Biochemist: The target is acyl carrier protein from Aliivibrio fischeri, possibly a single domain of it, and the binder is an antibody Fv. Residues are numbered sequentially along each chain.

Target sequence: MLNIDVVIDAMDAAGISLDSDVTLKENQDIIFEDLGLDSLDLFNLFLELENLTDRAVPDEEVDNFKTISDILTKY

Starting design, VH and VL: VH: QVQLVQSGAEVKKPGASVKVSCKASGYTFTDSEIHWVRQAPGQGLEWMGWIKPKKDRTNYAQKFQGRVTMTRDTSISTAYMELSRLRSDDTAVYYCARNNGESILSTAYALLYWGQGTLVTVSS VL: DIQMTQSPSSLSASVGDRVTITCRASQSINNYLNWYQQKPGKAPKLLIYAASSLESGVPSRFSGSGSGTDFTLTISSLQPEDFATYYCQQFRQLPLTFGQGTKVEIK

Here is the predicted structure of the unmutated complex.
């Protein structure tokens, strides 16, 4: 099971940078699109999570993961 | 229809820089990344990196880090790749390419649309 | 970096032959592999994505299989327009890397 620090590290490894004062630990329910992530950002994040967990996200399951909270609870 | 049209061939001396352009049409330029891939004569394909035009974000292959700069001008839907401190083994055809534009993990790095290629020759 | 090794480097075949090209990854890449065809003087053309999914408009004589480290591109009945160089490309991680290519020549 992933924790928030691991997810944030995975986002950094995926090259995801946020331009705002958004604190990810306090904004786990904001959808990725509203955080400014595009689909390639999400794919790169899923690849990093696969590196850490050996679990892949199939195309049909991508919609299950719209927020950091989704990753923490459903991954 | 998606089209990527690149600038013409260039001849450069070692130590110079080259900047290749890739003009996009047939889609919203800021919606998709542009990849750069090169191919030395008689050799295989080598990925150089990508640029996301919307926020001018880049990812470079480590081999080119420090020598490559990828930029864009969204007002004319054009991406650029600049390679500096050229040497003879940089002689290659340079391609721009993009995926199919769908938000699907399995096709995100499947390069469907390619420019025609730009030959850059580096010789003394 | 993940290295992709293709086999053979070249082959000669006749129209109508079944052609098999293999690609091996230096570590597991699940099914994160694409196949391209390239003719002289032209840009690569995407044939297959995600190891086995046929790109729209690509003839059904092309098929891909494999997962993990070993992958195969098969042309079931070689046609004159299939003489080209074929490349595999992994997308398990950046940098994207290609195999060195397999040239298919007319016998």
């Amino acid at each position: 099971m992933l924790n928030i620090d691991v997810v944030i590290d995975a986002m950094d490894a995926a090259g995801i940078s946020l331009d705002s004062d958004v604190t990810l630990k306090e904004n786990q329910d904001i959808i990725f699109e509203d955080l400014g992530l595009d689909s390639l950002d999400l794919f790169n994040l899923f690849l990093e999570l696969e590196n850490l967990t050996d679990r892949a996200v199939p195309d049909e399951e991508v919609d299950n993961f719209k927020t950091i909270s989704d990753i923490l609870t459903k991954y | 229809q998606v089209q990527l049209v690149q600038s013409g061939a260039e001849v450069k001396k070692p130590g110079a820089s080259v900047k290749v352009s890739c003009k996009a049409s047939g889609y919203t330029f800021t919606d998709s990344e542009i990849h750069w891939v090169r191919q030395a004569p008689g050799q295989g394909l080598e990925w150089m990196g990508w640029i996301k035009p919307k926020k001018d974000r880049t990812n470079y292959a480590q081999k080119f880090q420090g020598r490559v700069t990828m930029t864009r001008d969204t007002s004319i839907s054009t991406a650029y790749m600049e390679l500096s401190r050229l040497r003879s083994d940089d002689t290659a055809v340079y391609y721009c390419a993009r995926n199919n534009g769908e938000s699907i993990l399995s096709t995100a790095y499947a390069l469907l649309y390619w420019g025609q290629g730009t030959l850059v020759t580096v010789s003394s | 970096d993940i290295q992709m090794t293709q086999s053979p480097s070249s082959l000669s075949a006749s129209v109508g032959d079944r052609v098999t090209i293999t690609c091996r990854a230096s570590q597991s890449i699940n099914n994160y592999l694409n196949w391209y065809q390239q003719k002289p003087g032209k840009a690569p053309k995407l044939l297959i994505y995600a190891a086995s999914s046929l790109e729209s408009g690509v003839p059904s004589r092309f098929s891909g299989s494999g997962s993990g480290t070993d992958f195969t591109l098969t042309i079931s009945s070689l046609q004159p327009e299939d003489f080209a160089t074929y490349y595999c490309q992994q997308f398990r991680q950046l940098p994207l890397t290609f195999g060195q290519g397999t040239k298919v020549e007319i016998k």

Structures and binding outcomes alike are computed predictions, with no laboratory affinity measurement behind them. The first round makes two mutations in CDR-H3 of VH: S103->G and L105->F. What do the old residues do, and what follows?

Structural biologist: VH S103 only grazes S39 of the target. VH L105 does much more: its side chain packs against target F43, F46 and V62, while its backbone hydrogen-bonds to target D59. With both mutations in place, predicted affinity rises, so the pair is carried forward into the working design. G103 still just grazes S39. F105 keeps all the contacts of the leucine and adds L42. A larger, aromatic side chain filling more of this greasy patch is a plausible reason, but the two changes came together and neither can claim the gain alone.

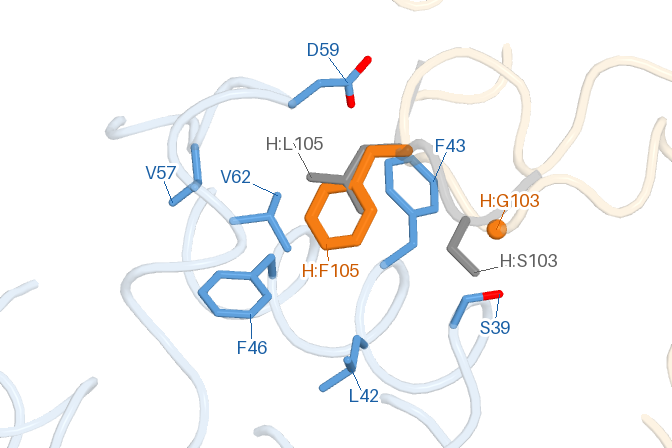
VH S103->G and L105->F beside target residues S39, L42, F43, F46, V57, D59 and V62, with old side chains in gray, new ones in orange and the target in blue. In every panel, a dashed line is a polar contact in that particular model; the text follows the consensus of the predictions, so the two can differ.

Biochemist: The next round moves to the light chain, with VL Y32->R in CDR-L1. That puts a positive charge near an acidic stretch of the target. What is Y32 doing before the change?

Structural biologist: It does two jobs, packing on target L47 and E50 and also hydrogen-bonding to E50. The mutation is computed to be unfavorable, and the working design keeps its tyrosine. R32 does form a salt bridge with E50, and VL R92 picks up another with target D54. What disappears is the packing on L47, along with the contact between VH Y109 and target L40. Probably the added charge doesn't make up for the lost nonpolar contact.

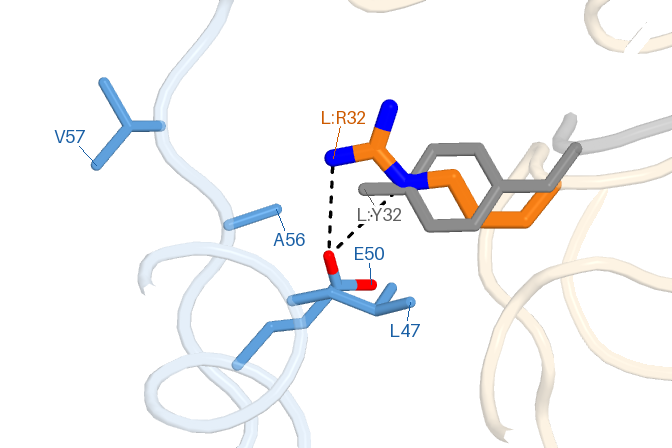
VL Y32->R beside target residues L47, E50, A56 and V57.

Biochemist: Now a double mutation, one in each chain: VH A108->L in CDR-H3 and VL Y32->I. Both new side chains are purely hydrophobic. What is at stake at each position?

Structural biologist: VH A108 packs on target F43, and VL Y32 has the L47 and E50 contacts we just discussed. Together the mutations are predicted to be strongly damaging, and neither is kept. The model no longer settles on a trustworthy placement for the complex, so there are no new contacts to interpret. Isoleucine cannot replace the tyrosine's hydrogen bond to E50, which may contribute, but the larger side chain at 108 could matter too. This round cannot divide the blame.

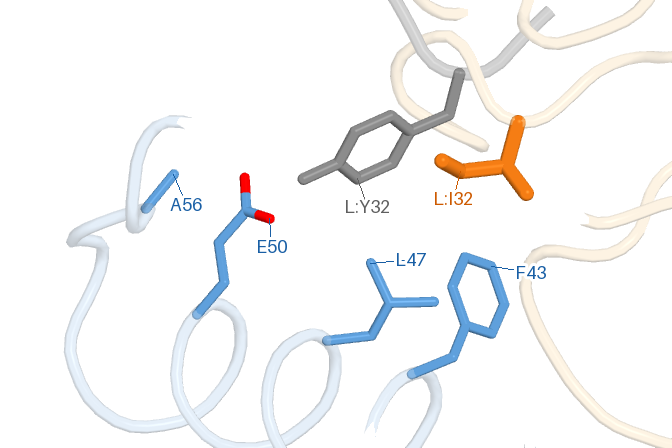
VL Y32->I beside target residues F43, L47, E50 and A56.

Biochemist: Next is VH S106->L, again in CDR-H3. A small polar residue gives way to a larger greasy one, facing an aspartate.

Structural biologist: VH S106 hydrogen-bonds to target D59 twice over, through its backbone and through its side chain. Even so, predicted binding is essentially unchanged, and the working design stays with serine. L106 loses both hydrogen bonds and packs on D59 instead. One reading is that the new packing roughly offsets the lost polar contacts.

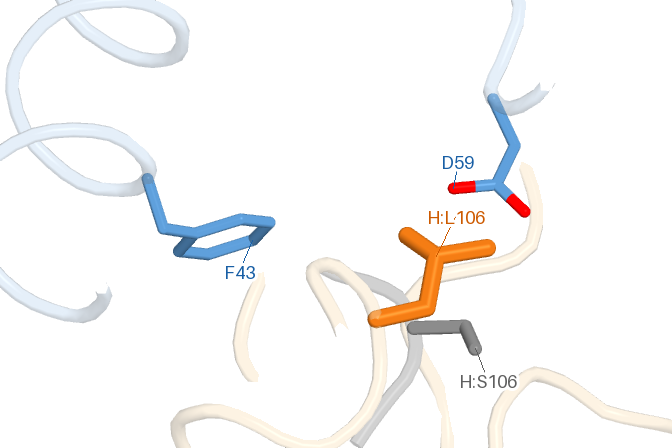
VH S106->L beside target residues F43 and D59.

Biochemist: Back to the light chain for VL F91->V in CDR-L3, which trades an aromatic ring for a small branched side chain. Where does F91 sit?

Structural biologist: It packs on target F43, near the middle of the interface. Predicted binding is reduced by the mutation, so phenylalanine remains. V91 makes only glancing contact with F43 and L47. VL Y32 shifts its contacts to include F43, but that doesn't rescue the design. The likely cause is size: valine is too small to cover F43 as the ring does.

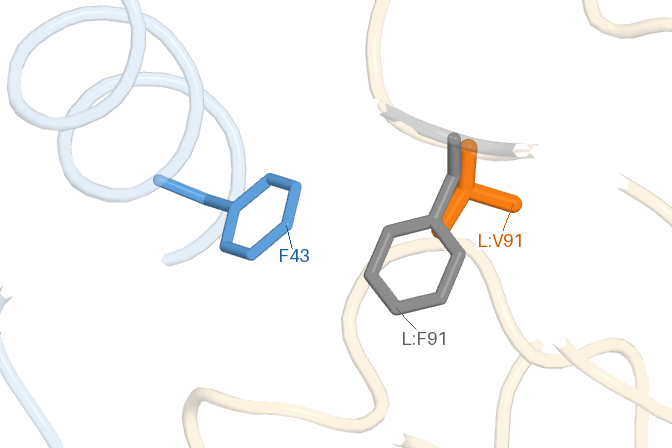
VL F91->V beside target residue F43.

Biochemist: VH 106 comes up again, this time as S106->E. Serine hydrogen-bonds to target D59 there, and glutamate could in principle also make hydrogen bonds.

Structural biologist: It could, but it also carries a negative charge, and so does D59. Predicted affinity falls sharply, and the working design keeps S106. In the model, E106 sits close to D59 with like charges facing each other, and both hydrogen bonds are gone. VL Y32 also loses its packing and its hydrogen bond to target E50. Charge repulsion is the natural inference, and it fits the leucine result, where a neutral side chain was tolerated.

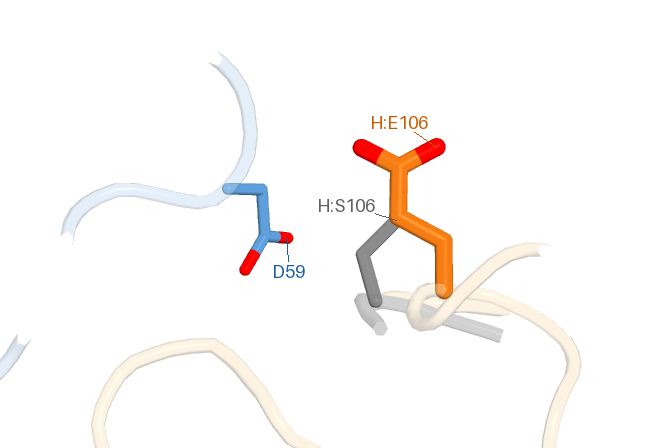
VH S106->E beside target residue D59.

Biochemist: Then VH I104->L, one step along CDR-H3. These two side chains have the same atoms in a different arrangement. Does I104 touch anything?

Structural biologist: It has only a slight contact with target D59. The leucine is predicted to be advantageous and joins the working design. L104 now packs properly on D59, and the neighboring VH F105 gains a contact with target V57. The improved packing is probably what helps, since neither charge nor polarity has changed.

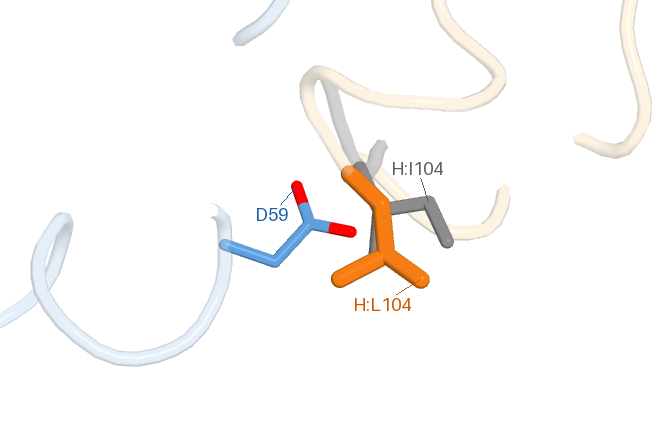
VH I104->L beside target residue D59.

Biochemist: Another pair in CDR-H3 of VH: A108->S and L111->F. We know that A108 packs on target F43. What about L111?

Structural biologist: L111 has no steady contact with the target. Made together, the two mutations are computed to be favorable, and both are carried forward. Yet the contacts hardly differ: S108 still packs on F43, and F111 remains out of steady contact. The contacts therefore don't explain the gain, and nothing here tells us which mutation supplies it.

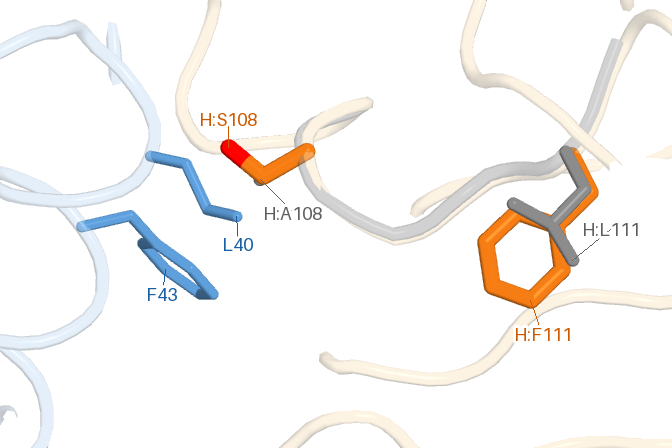
VH A108->S and L111->F beside target residues L40 and F43.

Biochemist: The following round takes VL Q93->S in CDR-L3, a shortening of a polar side chain. What does Q93 contribute?

Structural biologist: Nothing steady at the target surface. Predicted binding holds level, and the working design keeps glutamine. S93 has no steady target contact either, which agrees with the flat result.

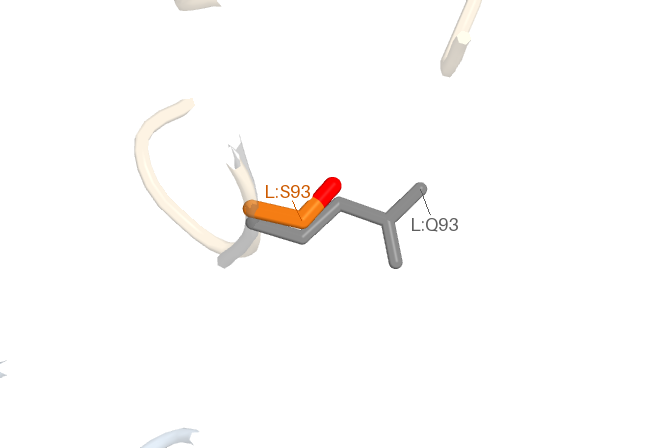
VL Q93->S, with no target residue close enough to be drawn.

Biochemist: Now VH K52->R in CDR-H2, a swap that keeps the positive charge. What does the lysine hold?

Structural biologist: K52 forms salt bridges with target D38 and D41, and it packs on D38 and L40. The arginine is predicted to be damaging, so lysine stays. R52 retains both salt bridges and the contact with L40, but its packing on D38 is lost, and the neighboring VH W50 no longer packs on L40. Charge alone is evidently not the whole story; the bulkier arginine may fit less well in this spot.

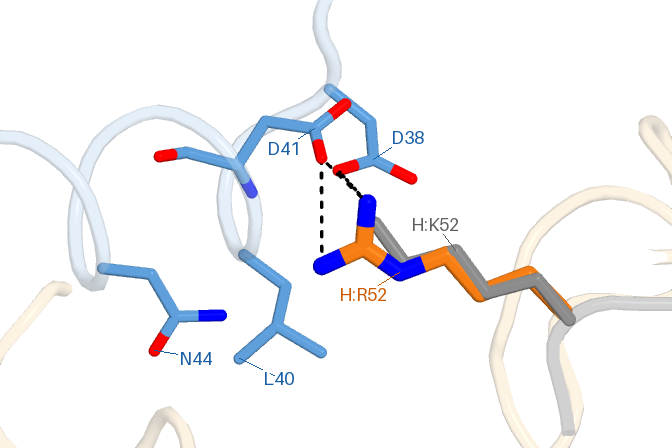
VH K52->R beside target residues D38, L40, D41 and N44.

Biochemist: VL Y32 returns, as Y32->D. The tyrosine still packs on target L47 and E50 and hydrogen-bonds to E50.

Structural biologist: Aspartate brings predicted affinity down by a wide margin, and the working design is left as it was. The model gives no dependable position for the altered complex, so new contacts can't be read. The chemistry suggests a reason: a small, negatively charged side chain would replace an aromatic one beside the acidic E50.

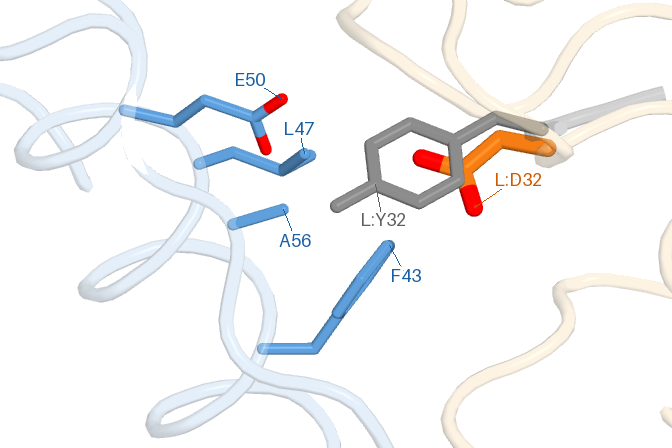
VL Y32->D, laid onto the earlier design's pose, beside target residues F43, L47, E50 and A56.

Biochemist: The next mutation is VH F105->E, at the position that became phenylalanine in the first round. What does F105 reach by now?

Structural biologist: It packs on target L42, F43, F46, V57 and V62, and its backbone hydrogen-bonds to D59. Predicted binding is greatly reduced with glutamate, which is not adopted. No reliable arrangement of the complex emerges. Most likely a charged side chain is poorly suited to this nonpolar patch, and D59 nearby is negative as well.

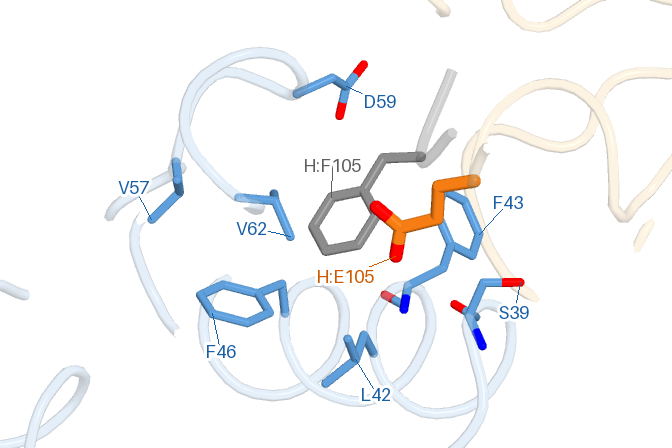
VH F105->E beside target residues S39, L42, F43, F46, V57, D59 and V62.

Biochemist: Now one mutation in each chain: VH R57->H in CDR-H2 and VL R92->W in CDR-L3. Which contacts do those arginines make?

Structural biologist: VH R57 forms a salt bridge with target D41, and its side chain hydrogen-bonds to the backbone of G15. VL R92 packs on target E50, forms a salt bridge with it, and hydrogen-bonds to N51. The double mutation is computed to be severely unfavorable, and both arginines stay. The binding arrangement can't be placed with confidence. Weakening or removing positive charge opposite acidic residues probably hurts, but how much each position contributes is unresolved.

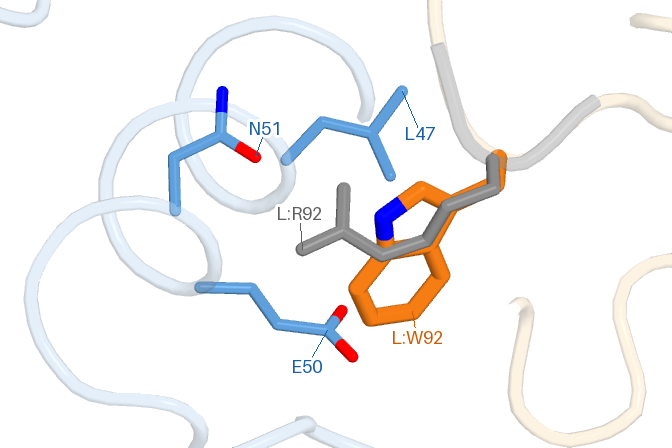
VL R92->W, laid onto the earlier design's pose, beside target residues L47, E50 and N51.

Biochemist: VH R57 is tested again, as R57->K, alongside VH S108->R. Here the charge at 57 is preserved, and a new one appears at 108, where serine packs on target F43.

Structural biologist: R57 still has its salt bridge to D41 and its hydrogen bond to the G15 backbone at stake. The pair causes a large drop in predicted affinity, so the working design keeps R57 and S108. Once more the model offers no trustworthy pose. A big charged side chain where a small one met F43 is a reasonable suspect, but the lysine can't be cleared, because the two were never separated.

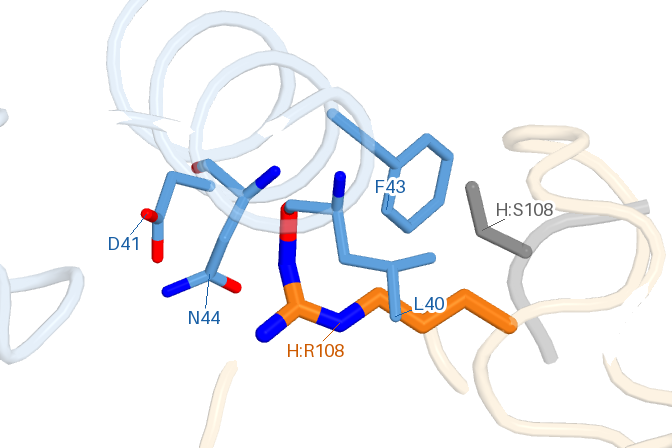
VH S108->R beside target residues L40, D41, F43 and N44.

Biochemist: Next, VH F105->L, which restores the starting residue at 105 while the other accepted mutations remain. F105 has its five packing partners and the backbone hydrogen bond to D59.

Structural biologist: Predicted binding is reduced, and phenylalanine stays. L105 keeps the packing on target F43, F46, V57 and V62 and the backbone hydrogen bond, losing only L42. The smaller side chain covering a little less of the patch is a possible reason. This isolated swap also suggests that F105 contributed to the first round's gain.

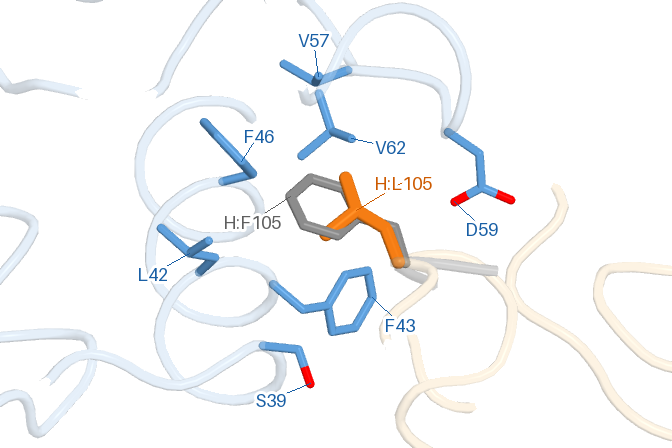
VH F105->L beside target residues S39, L42, F43, F46, V57, D59 and V62.

Biochemist: Position 105 once more: VH F105->P. Proline is nonpolar, but smaller than phenylalanine and not aromatic.

Structural biologist: Predicted affinity rises, and P105 enters the working design. It packs on target F43, D59 and V62, while the contacts with L42, F46 and V57 and the backbone hydrogen bond to D59 are gone. So the contacts don't account for the improvement, and counting side-chain coverage alone would have pointed the other way. That also limits the size argument for leucine: bigger isn't simply better here.

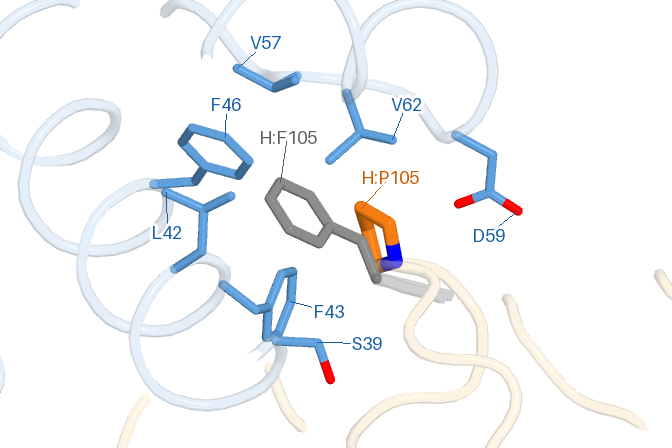
VH F105->P beside target residues S39, L42, F43, F46, V57, D59 and V62.

Biochemist: That was the last round, so the working design is now the best overall. Which mutations does it carry?

Structural biologist: Five, all in VH: S103->G, I104->L, L105->P, A108->S and L111->F. VL is unchanged. The design is predicted to bind far better than the starting one, with a confidently modelled interface.

Final design, VH and VL: VH: QVQLVQSGAEVKKPGASVKVSCKASGYTFTDSEIHWVRQAPGQGLEWMGWIKPKKDRTNYAQKFQGRVTMTRDTSISTAYMELSRLRSDDTAVYYCARNNGEGLPSTSYAFLYWGQGTLVTVSS VL: DIQMTQSPSSLSASVGDRVTITCRASQSINNYLNWYQQKPGKAPKLLIYAASSLESGVPSRFSGSGSGTDFTLTISSLQPEDFATYYCQQFRQLPLTFGQGTKVEIK

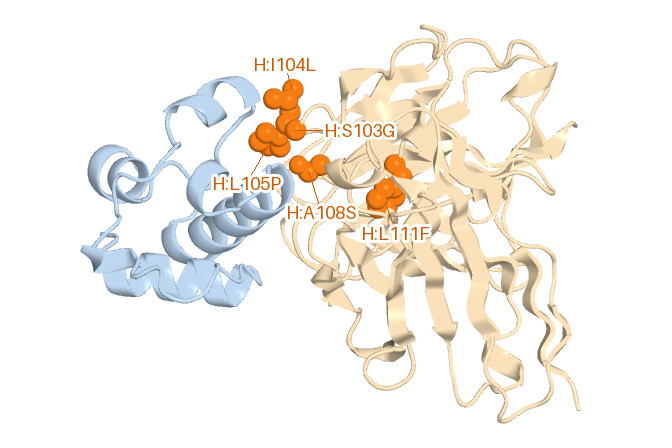
The whole final complex, with the target in pale blue, the binder in pale orange and the side chains that differ from the start as orange spheres.

Biochemist: What does this target want from a binder, then?

Structural biologist: The predictions favor positive charge facing its acidic residues and compact, mostly nonpolar contacts around F43. In VH, K52 meets D38 and D41, and lysine is preferred to arginine there. R57 meets D41 and G15, and VL R92 meets E50 and N51; keeping both arginines is the cautious choice, though each was changed only alongside another mutation.

Biochemist: And the residues around F43 and D59?

Structural biologist: VL F91 should stay aromatic rather than shrink to valine. VL Y32 looks best as tyrosine, which combines packing with a hydrogen bond to E50; arginine and aspartate both fared worse alone. In CDR-H3, leucine at VH 104 packs on D59. VH 105 wants a nonpolar residue, with proline favored over phenylalanine, and phenylalanine over leucine. VH 106 accepts serine or leucine. At VH 108 a small residue seems safest, though the larger ones were tried only in pairs.

Biochemist: What should a designer avoid?

Structural biologist: Above all, negative charge at VH 105, VH 106 or VL 32, close to D59 and E50. It is also unwise to assume that matching charge is enough, as VH K52->R shows, or that more contacts always mean a better prediction, as proline at VH 105 shows.